# Reviewing a nanobody against a CENP-V/GFA domain-containing protein

This site on a CENP-V/GFA domain-containing protein from Sphingomonadales poses a mixed chemical problem. Its strands expose hydrophobic side chains alongside a lysine, glutamates and amides, so a binder has to cover greasy surface while finding partners for polar groups. All structures and binding outcomes here come from computational prediction, and none is measured.

Target sequence: MTTEHKEGGCLCGKVRYSVAWPPLTIVTCACANCQRHSGGAVSVIAVSKREDLDLRGDLRSYTDKGHTGGDVYREFCPNCGSAVITDTPTARANEIIFIKAGTLDETRDLEPSAHCWTGEGQKWMVYPEGAPTMIQQEDF

Starting nanobody: QVQLQESGGGLVQAGGSLRLSCAVSGIFDDIDAIYWYRQAPGKQRELVAIIYKDGSTKYADSAKGRFTISRDNTKNTVYLQMDNLKPEDTAVYYCNALLLLLQYWGQGTQVTVSS

Predicted complex (target, then binder):
């Protein structure tokens, strides 16, 4: 009763989830792979404890390679194509999971605390002041 | 920007206790989680304990009931209290911080448990 939850899911409704709120953090990622996977300028990612996510429905996984060559599992609804989850072996070991926060039912109040991979971002993008921006990981 | 330094390792007899410290320099309040890992010679690095920024904790089965992770925000330090140590706990212990999708590692501290 003391834990707030937010609901979300895919476009067609066949995949639904509940996640404890707030997540550990919310970030944006503008890397080229996130742009391709989302079809947008950025992905908005909620980083949550794995145990805080309760998801029902079937996601299909595409195994991709990340910047460092490690596996990235990009999970989407096979019926409507919505990207819902990103997962990695490291996230599993660390007991965390990445939620594409654009799939939440309510998104207007999302406030990313950082903006990642801005060096690959579209040149028209302007990021709010006060949150760190990272041109690429590994270069700090 | 974030640097981690472990301390508190050493030689201890089986059944003894040690308290490891992970001092964090940089932006401590923004760290999403701090982990203790260990790596014994010839073995893969394994998770020991987690403390999340909301204060919740998790432990590997090998550590449960014997180890306690805690943090002191006034000292920007995370601790691993290790009680009832066994020879199989002998390893290099690393702290690791998760910040904004990135992981930062300390250099490690040796714990040796003699029988």
């Amino acid at each position: 009763m003391t834990t707030e939850h937010k609901e979300g899911g895919c476009l067609c409704g066949k995949v639904r989830y509940s996640v404890a709120w707030p997540p550990l953090t919310i970030v944006t990622c503008a890397c080229a792979n996130c742009q391709r996977h989302s079809g947008g300028a950025v992905s908005v990612i909620a980083v949550s404890k794995r145990e805080d996510l309760d998801l029902r429905g079937d996601l299909r996984s595409y195994t991709d390679k990340g910047h460092t060559g490690g596996d990235v599992y990009r999970e989407f609804c096979p019926n409507c194509g919505s990207a819902v989850i990103t997962d990695t072996p490291t996230a599993r070991a660390n007991e965390i999971i990445f939620i594409k926060a654009g799939t939440l039912d309510e998104t207007r109040d999302l406030e990313p605390s950082a903006h990642c991979w801005t060096g690959e971002g579209q040149k028209w993008m302007v990021y709010p002041e006060g949150a760190p921006t990272m041109i690429q990981q590994e270069d700090f | 920007q974030v640097q981690l330094q472990e301390s508190g390792g050493g030689l201890v007899q089986a059944g003894g206790s040690l308290r490891l410290s992970c001092a964090v320099s940089g932006i401590f309040d923004d760290i999403d989680a701090i982990y203790w890992y260990r790596q014994a010679p010839g073995k893969q690095r394994e998770l020991v304990a987690i403390i999340y920024k909301d204060g919740s904790t998790k432990y590997a089965d090998s550590a449960k009931g014997r180890f306690t992770i805690s943090r002191d925000n006034t000292k920007n330090t995370v601790y691993l209290q290790m009680d009832n140590l066994k020879p199989e706990d002998t390893a290099v212990y690393y702290c690791n911080a998760l910040l904004l999708l990135l992981q930062y590692w300390g250099q490690g501290t040796q714990v040796t448990v003699s029988s």

Numbering is sequential along each chain, without an antibody scheme. At the start, the binder's CDR1 meets target L24, T25 and N94, its CDR2 forms salt bridges with target K49, E51 and E95, and its CDR3 lays four leucines on a largely hydrophobic surface.

## The strand surface and its rim

The predicted outcome of D32W, D54N and L101F is a large loss of binding. In the starting design, binder D32 rests on target L24 and T25, D54 pairs with target K49, and L101 covers target V27 and F98. The mutant has no reliable pose, so crowding and the missing charge are only possible causes. The start remains the running best.

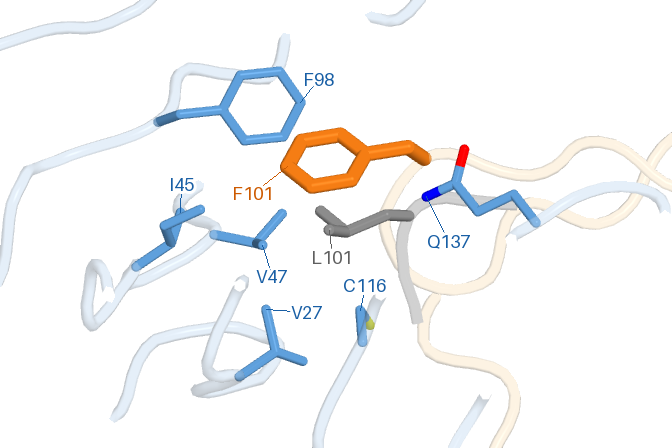
L101F is laid onto the earlier pose near target V27, I45 and F98, with the old side chain gray, the new one orange and target residues blue. Throughout, dashed lines are the polar contacts of just the one model drawn; the description keeps to bonds found in a majority of the models.

In the L98F and L102W mutant, the binder's modelled hold is stronger, and both swaps are kept. Binder F98 retains the leucine's contact with target I96 and adds the target's own F98. Binder W102 reaches beyond target Q137 to T68 and E138. Larger rings plausibly cover more surface, though neither swap can be credited alone.

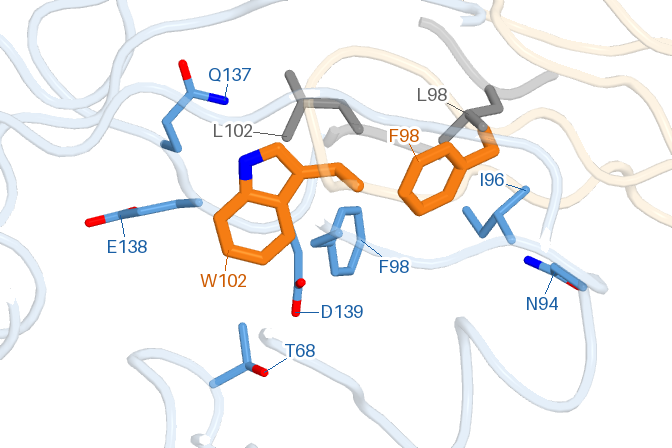
L102W and L98F are shown with target T68, I96, F98, Q137 and E138.

Given D32I, S56Q and Q103P, binding is expected to improve, and all three carry forward. Binder I32 adds target V47 to L24 and T25, replacing a charge in mostly nonpolar surroundings. The longer Q56 hydrogen-bonds to target E51 as well as K49. P103 stays on target T90 but gives up a hydrogen bond to N94, which binder N96 now supplies. The gains apparently outweigh losses elsewhere, including binder K53's bond to the target L24 backbone.

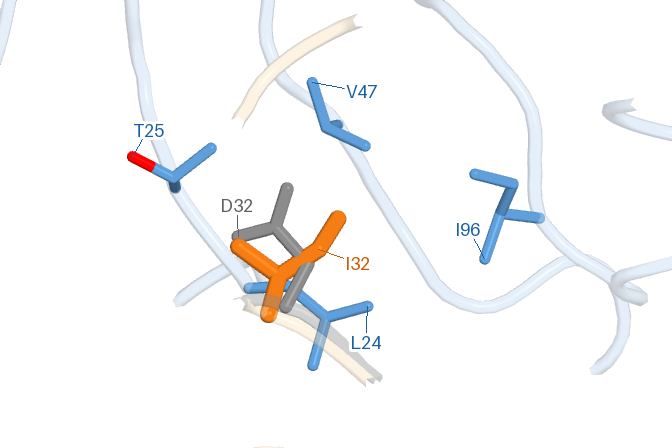
D32I is shown with target L24, T25 and V47.

The computed outcome of Y52I is a large loss of binding, and the swap is dropped. Binder Y52 lies against target L24 and K49, whereas the mutant cannot be placed with confidence. A short, branched side chain probably cannot replace a ring spanning both residues.

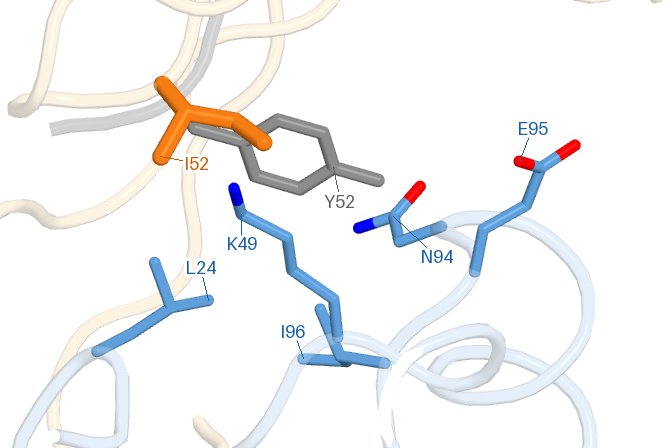
Y52I is laid onto the earlier pose beside target L24, K49 and E95.

## The hydrophobic patch under CDR3

In the L101Y and P103Y mutant, the predicted hold is much weaker, so the running best stands. Binder L101 sits among target V27, I45, F98 and C116, and tyrosine keeps all but C116. Y103 adds target F140, but binder W102 leaves target C116 and W117. The extra bulk may displace the loop.

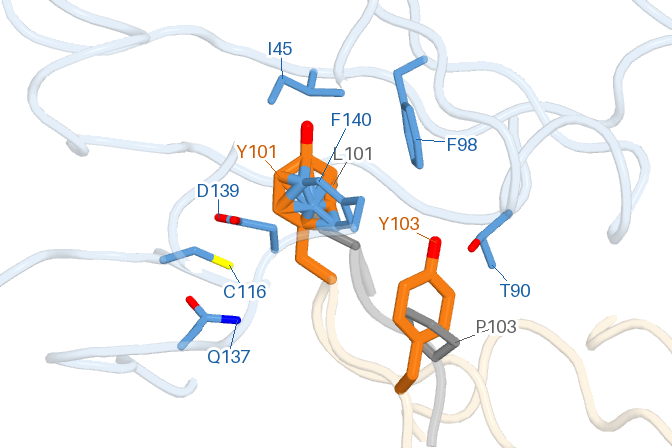
L101Y and P103Y are shown with target I45, T90, F98, C116 and F140.

Given F98L and L101G, expected binding is diminished, and neither swap stays. Binder L98 keeps target I96 but loses target N94 and F98, while G101 makes no lasting contact. Both swaps remove hydrophobic coverage, a likely reason for the decline.

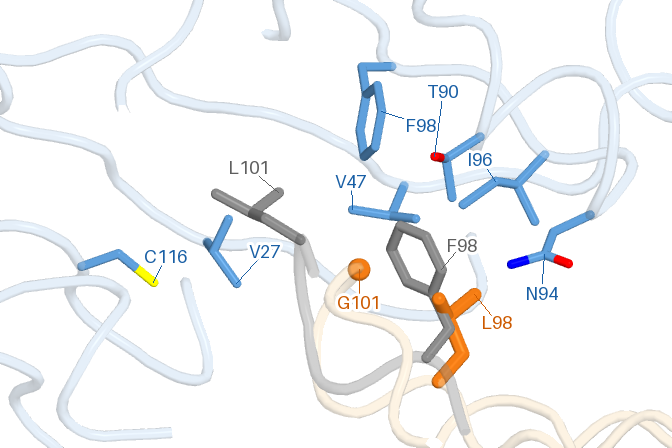
L101G and F98L are shown with target V27, I96, F98 and C116.

## Around target N94 and E95

The predicted outcome of I50L is a gain in binding, making this mutant the running best. Either side chain only grazes target E95, so direct contact does not explain the result. Nearby, binder Y52 gains a hydrogen bond to the target E95 backbone, and K53 regains its bond to target L24. Leucine may let CDR2 settle more favorably.

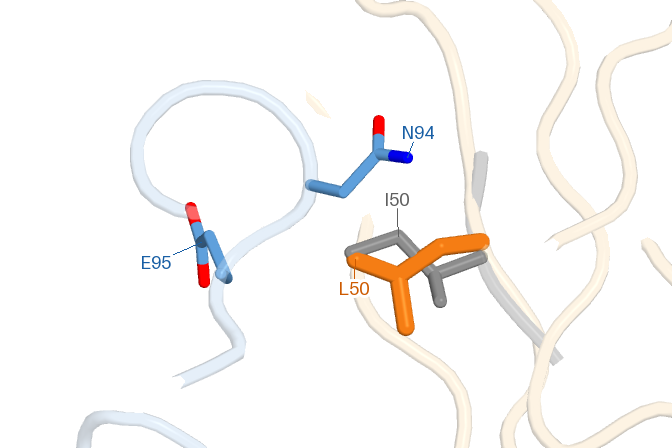
I50L is shown beside target N94 and E95.

In the K53Q and F98S mutant, the computed hold is far weaker, and the pair is discarded. Binder K53 otherwise contacts target L24, and binder F98 covers target I96 and F98. No dependable pose emerges. Trading a ring for a small polar group could be costly, but K53Q may contribute too.

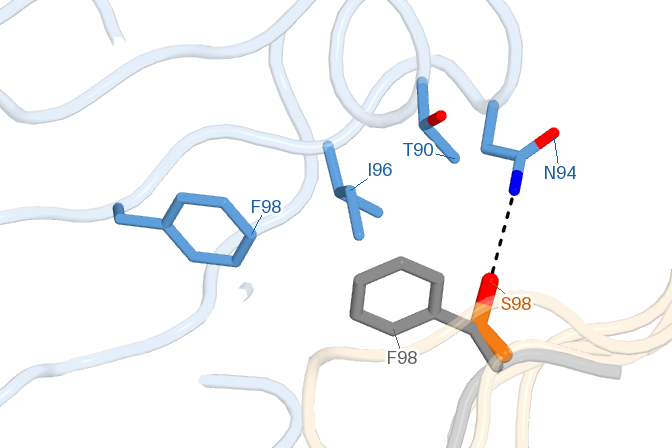
Binder swap F98S is shown with target T90, N94, I96 and F98.

Given Y35R and F98Y, binding is expected to fall sharply, leaving the running best unchanged. Binder Y35 rests on target N94 and hydrogen-bonds to its backbone. Arginine bonds to the target A93 backbone instead, and binder Y37 also loses its bond to N94. Y98 touches more of the target, adding T90, A91 and N94, so wider contact does not guarantee a better prediction.

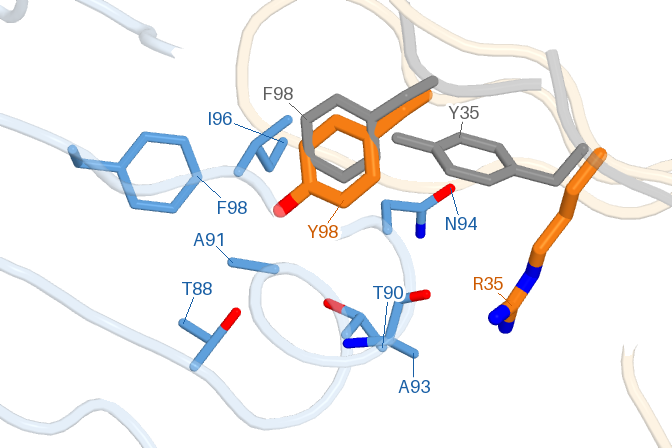
F98Y and Y35R are shown with target T90, A91, A93, N94, I96 and F98.

## The CDR3 flank at target Q137 and T90

The modelled outcome of L50I, Q56S and W102L is a loss of binding, so these returns to starting residues are not kept. Binder W102 spans target C116, W117, M134 and Q137, while leucine reaches only Q137. S56 loses target E51, and the backbone bonds that arrived with I50L disappear. Any of the three could contribute.

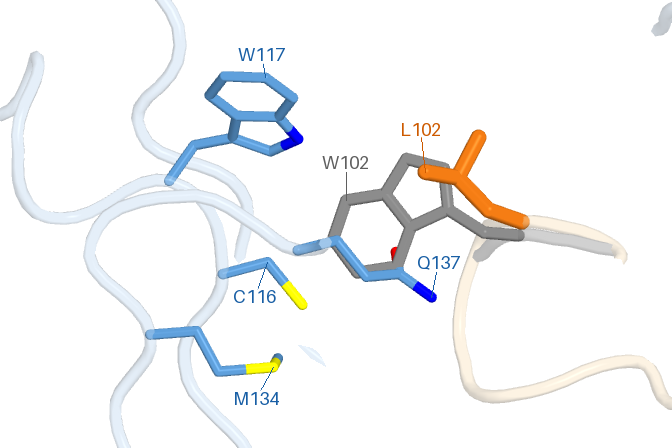
W102L is shown with target C116, W117, M134 and Q137.

In the I34M and P103L mutant, the predicted hold is stronger, and both swaps join the running best. Binder L103 adds target N94 to proline's contact with T90. Binder Y104 gains a hydrogen bond to target Q137, although binder N96 loses its bond to N94. Position 34 has no stable target contact before or after, so any effect of methionine is presumably indirect.

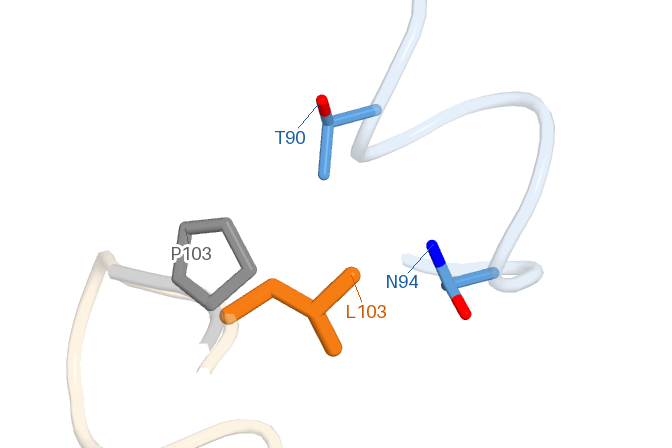
P103L is shown with target T90 and N94.

## The aromatic contacts of CDR1 and CDR2

Given F28L and Y52R, expected binding is greatly diminished, and both are dropped. In the running best, binder F28 touches target P132, while Y52 contacts target L24, K49 and the E95 backbone. The mutant has no trustworthy placement. Arginine may be repelled by target K49, though F28L's share is unknown.

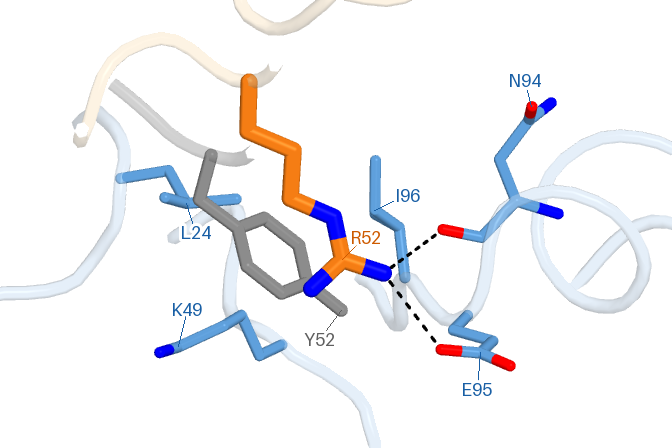
Y52R is shown with target L24, K49 and E95.

The predicted outcome of Y52D is a large loss of binding, so tyrosine stays. Aspartate could in principle pair with target K49, but no convincing pose results. The ring's packing and its reach to the target E95 backbone seem to matter more than a complementary charge.

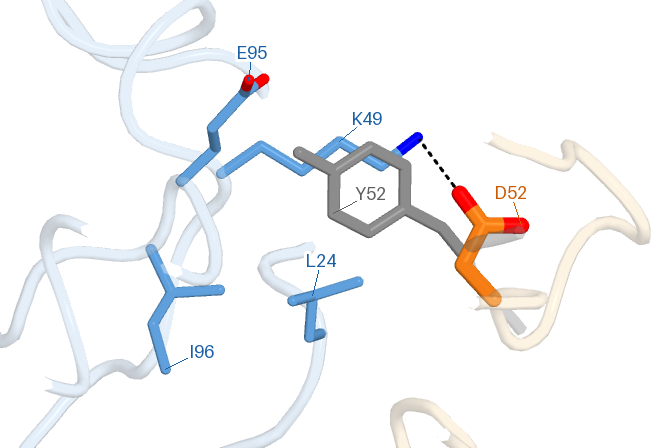
Y52D is shown with target L24, K49, E95 and I96.

In the Y35M and Y52L mutant, the modelled hold is much weaker, and neither swap is retained. Binder M35 still touches target N94 but lacks the backbone hydrogen bond, and binder Y37 loses its bond too. L52 keeps only target K49. Hydrophobic character alone appears insufficient to replace this pair of tyrosines.

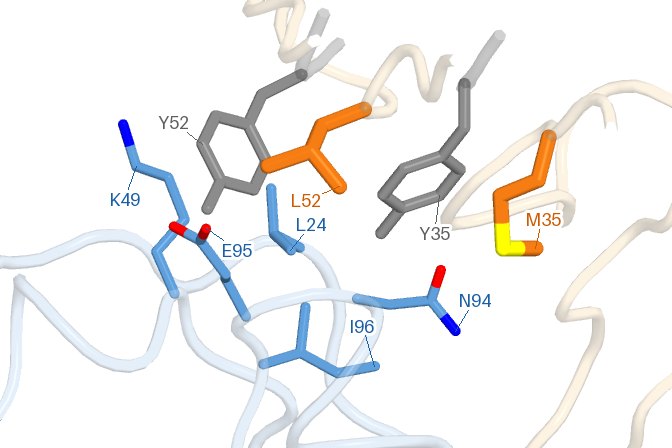
Y52L and Y35M are shown with target L24, K49, N94 and E95.

Given Y35E and L101V, binding is expected to drop steeply, and the running best stands. Binder E35 scarcely reaches target N94, and Y37's bond to that residue again disappears. V101 keeps target F98 but loses V27, I45 and C116, suggesting that valine is too short for the patch. The two effects cannot be separated.

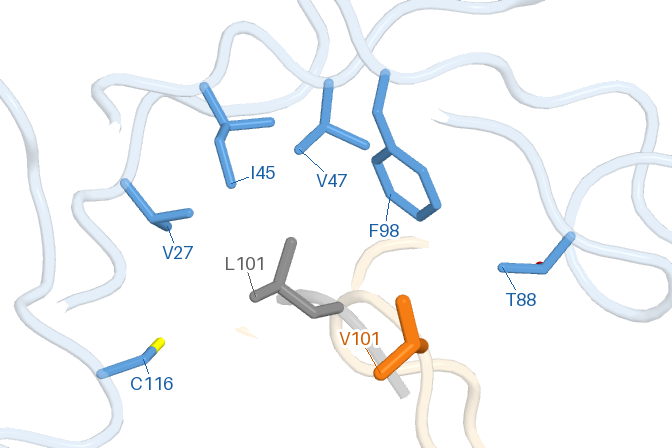
L101V is shown with target V27, I45, F98 and C116.

## The whole interface

The overall best design carries D32I, I34M, I50L, S56Q, L98F, L102W and Q103L. It is predicted to bind far better than the start, with a confidently modelled interface.

Final nanobody: QVQLQESGGGLVQAGGSLRLSCAVSGIFDDIIAMYWYRQAPGKQRELVALIYKDGQTKYADSAKGRFTISRDNTKNTVYLQMDNLKPEDTAVYYCNAFLLLWLYWGQGTQVTVSS

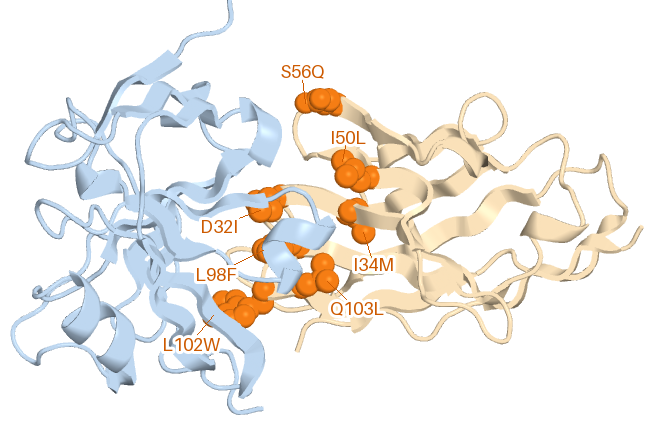
The final complex is shown with the target pale blue, the binder pale orange and side chains that differ from the start as orange spheres.

On the target's hydrophobic surface, the predictions favor binder I32, F98, L101 and W102, with L103 alongside. This evidence comes from combined swaps, so individual contributions are uncertain. Leucine seems to fit position 101, where both larger and smaller replacements appear only in poorer mutants.

At the polar rim, the predictions favor binder Y35 and Y37 against target N94, and retain D54, Q56 and K58 as partners for target K49, E51 and E95. Single swaps give the clearest support to binder L50 and Y52. They and the combined mutants argue against replacing the tyrosines at 35 and 52 with charged or aliphatic residues, shrinking the rings at 98 and 102, or resizing the leucine at 101.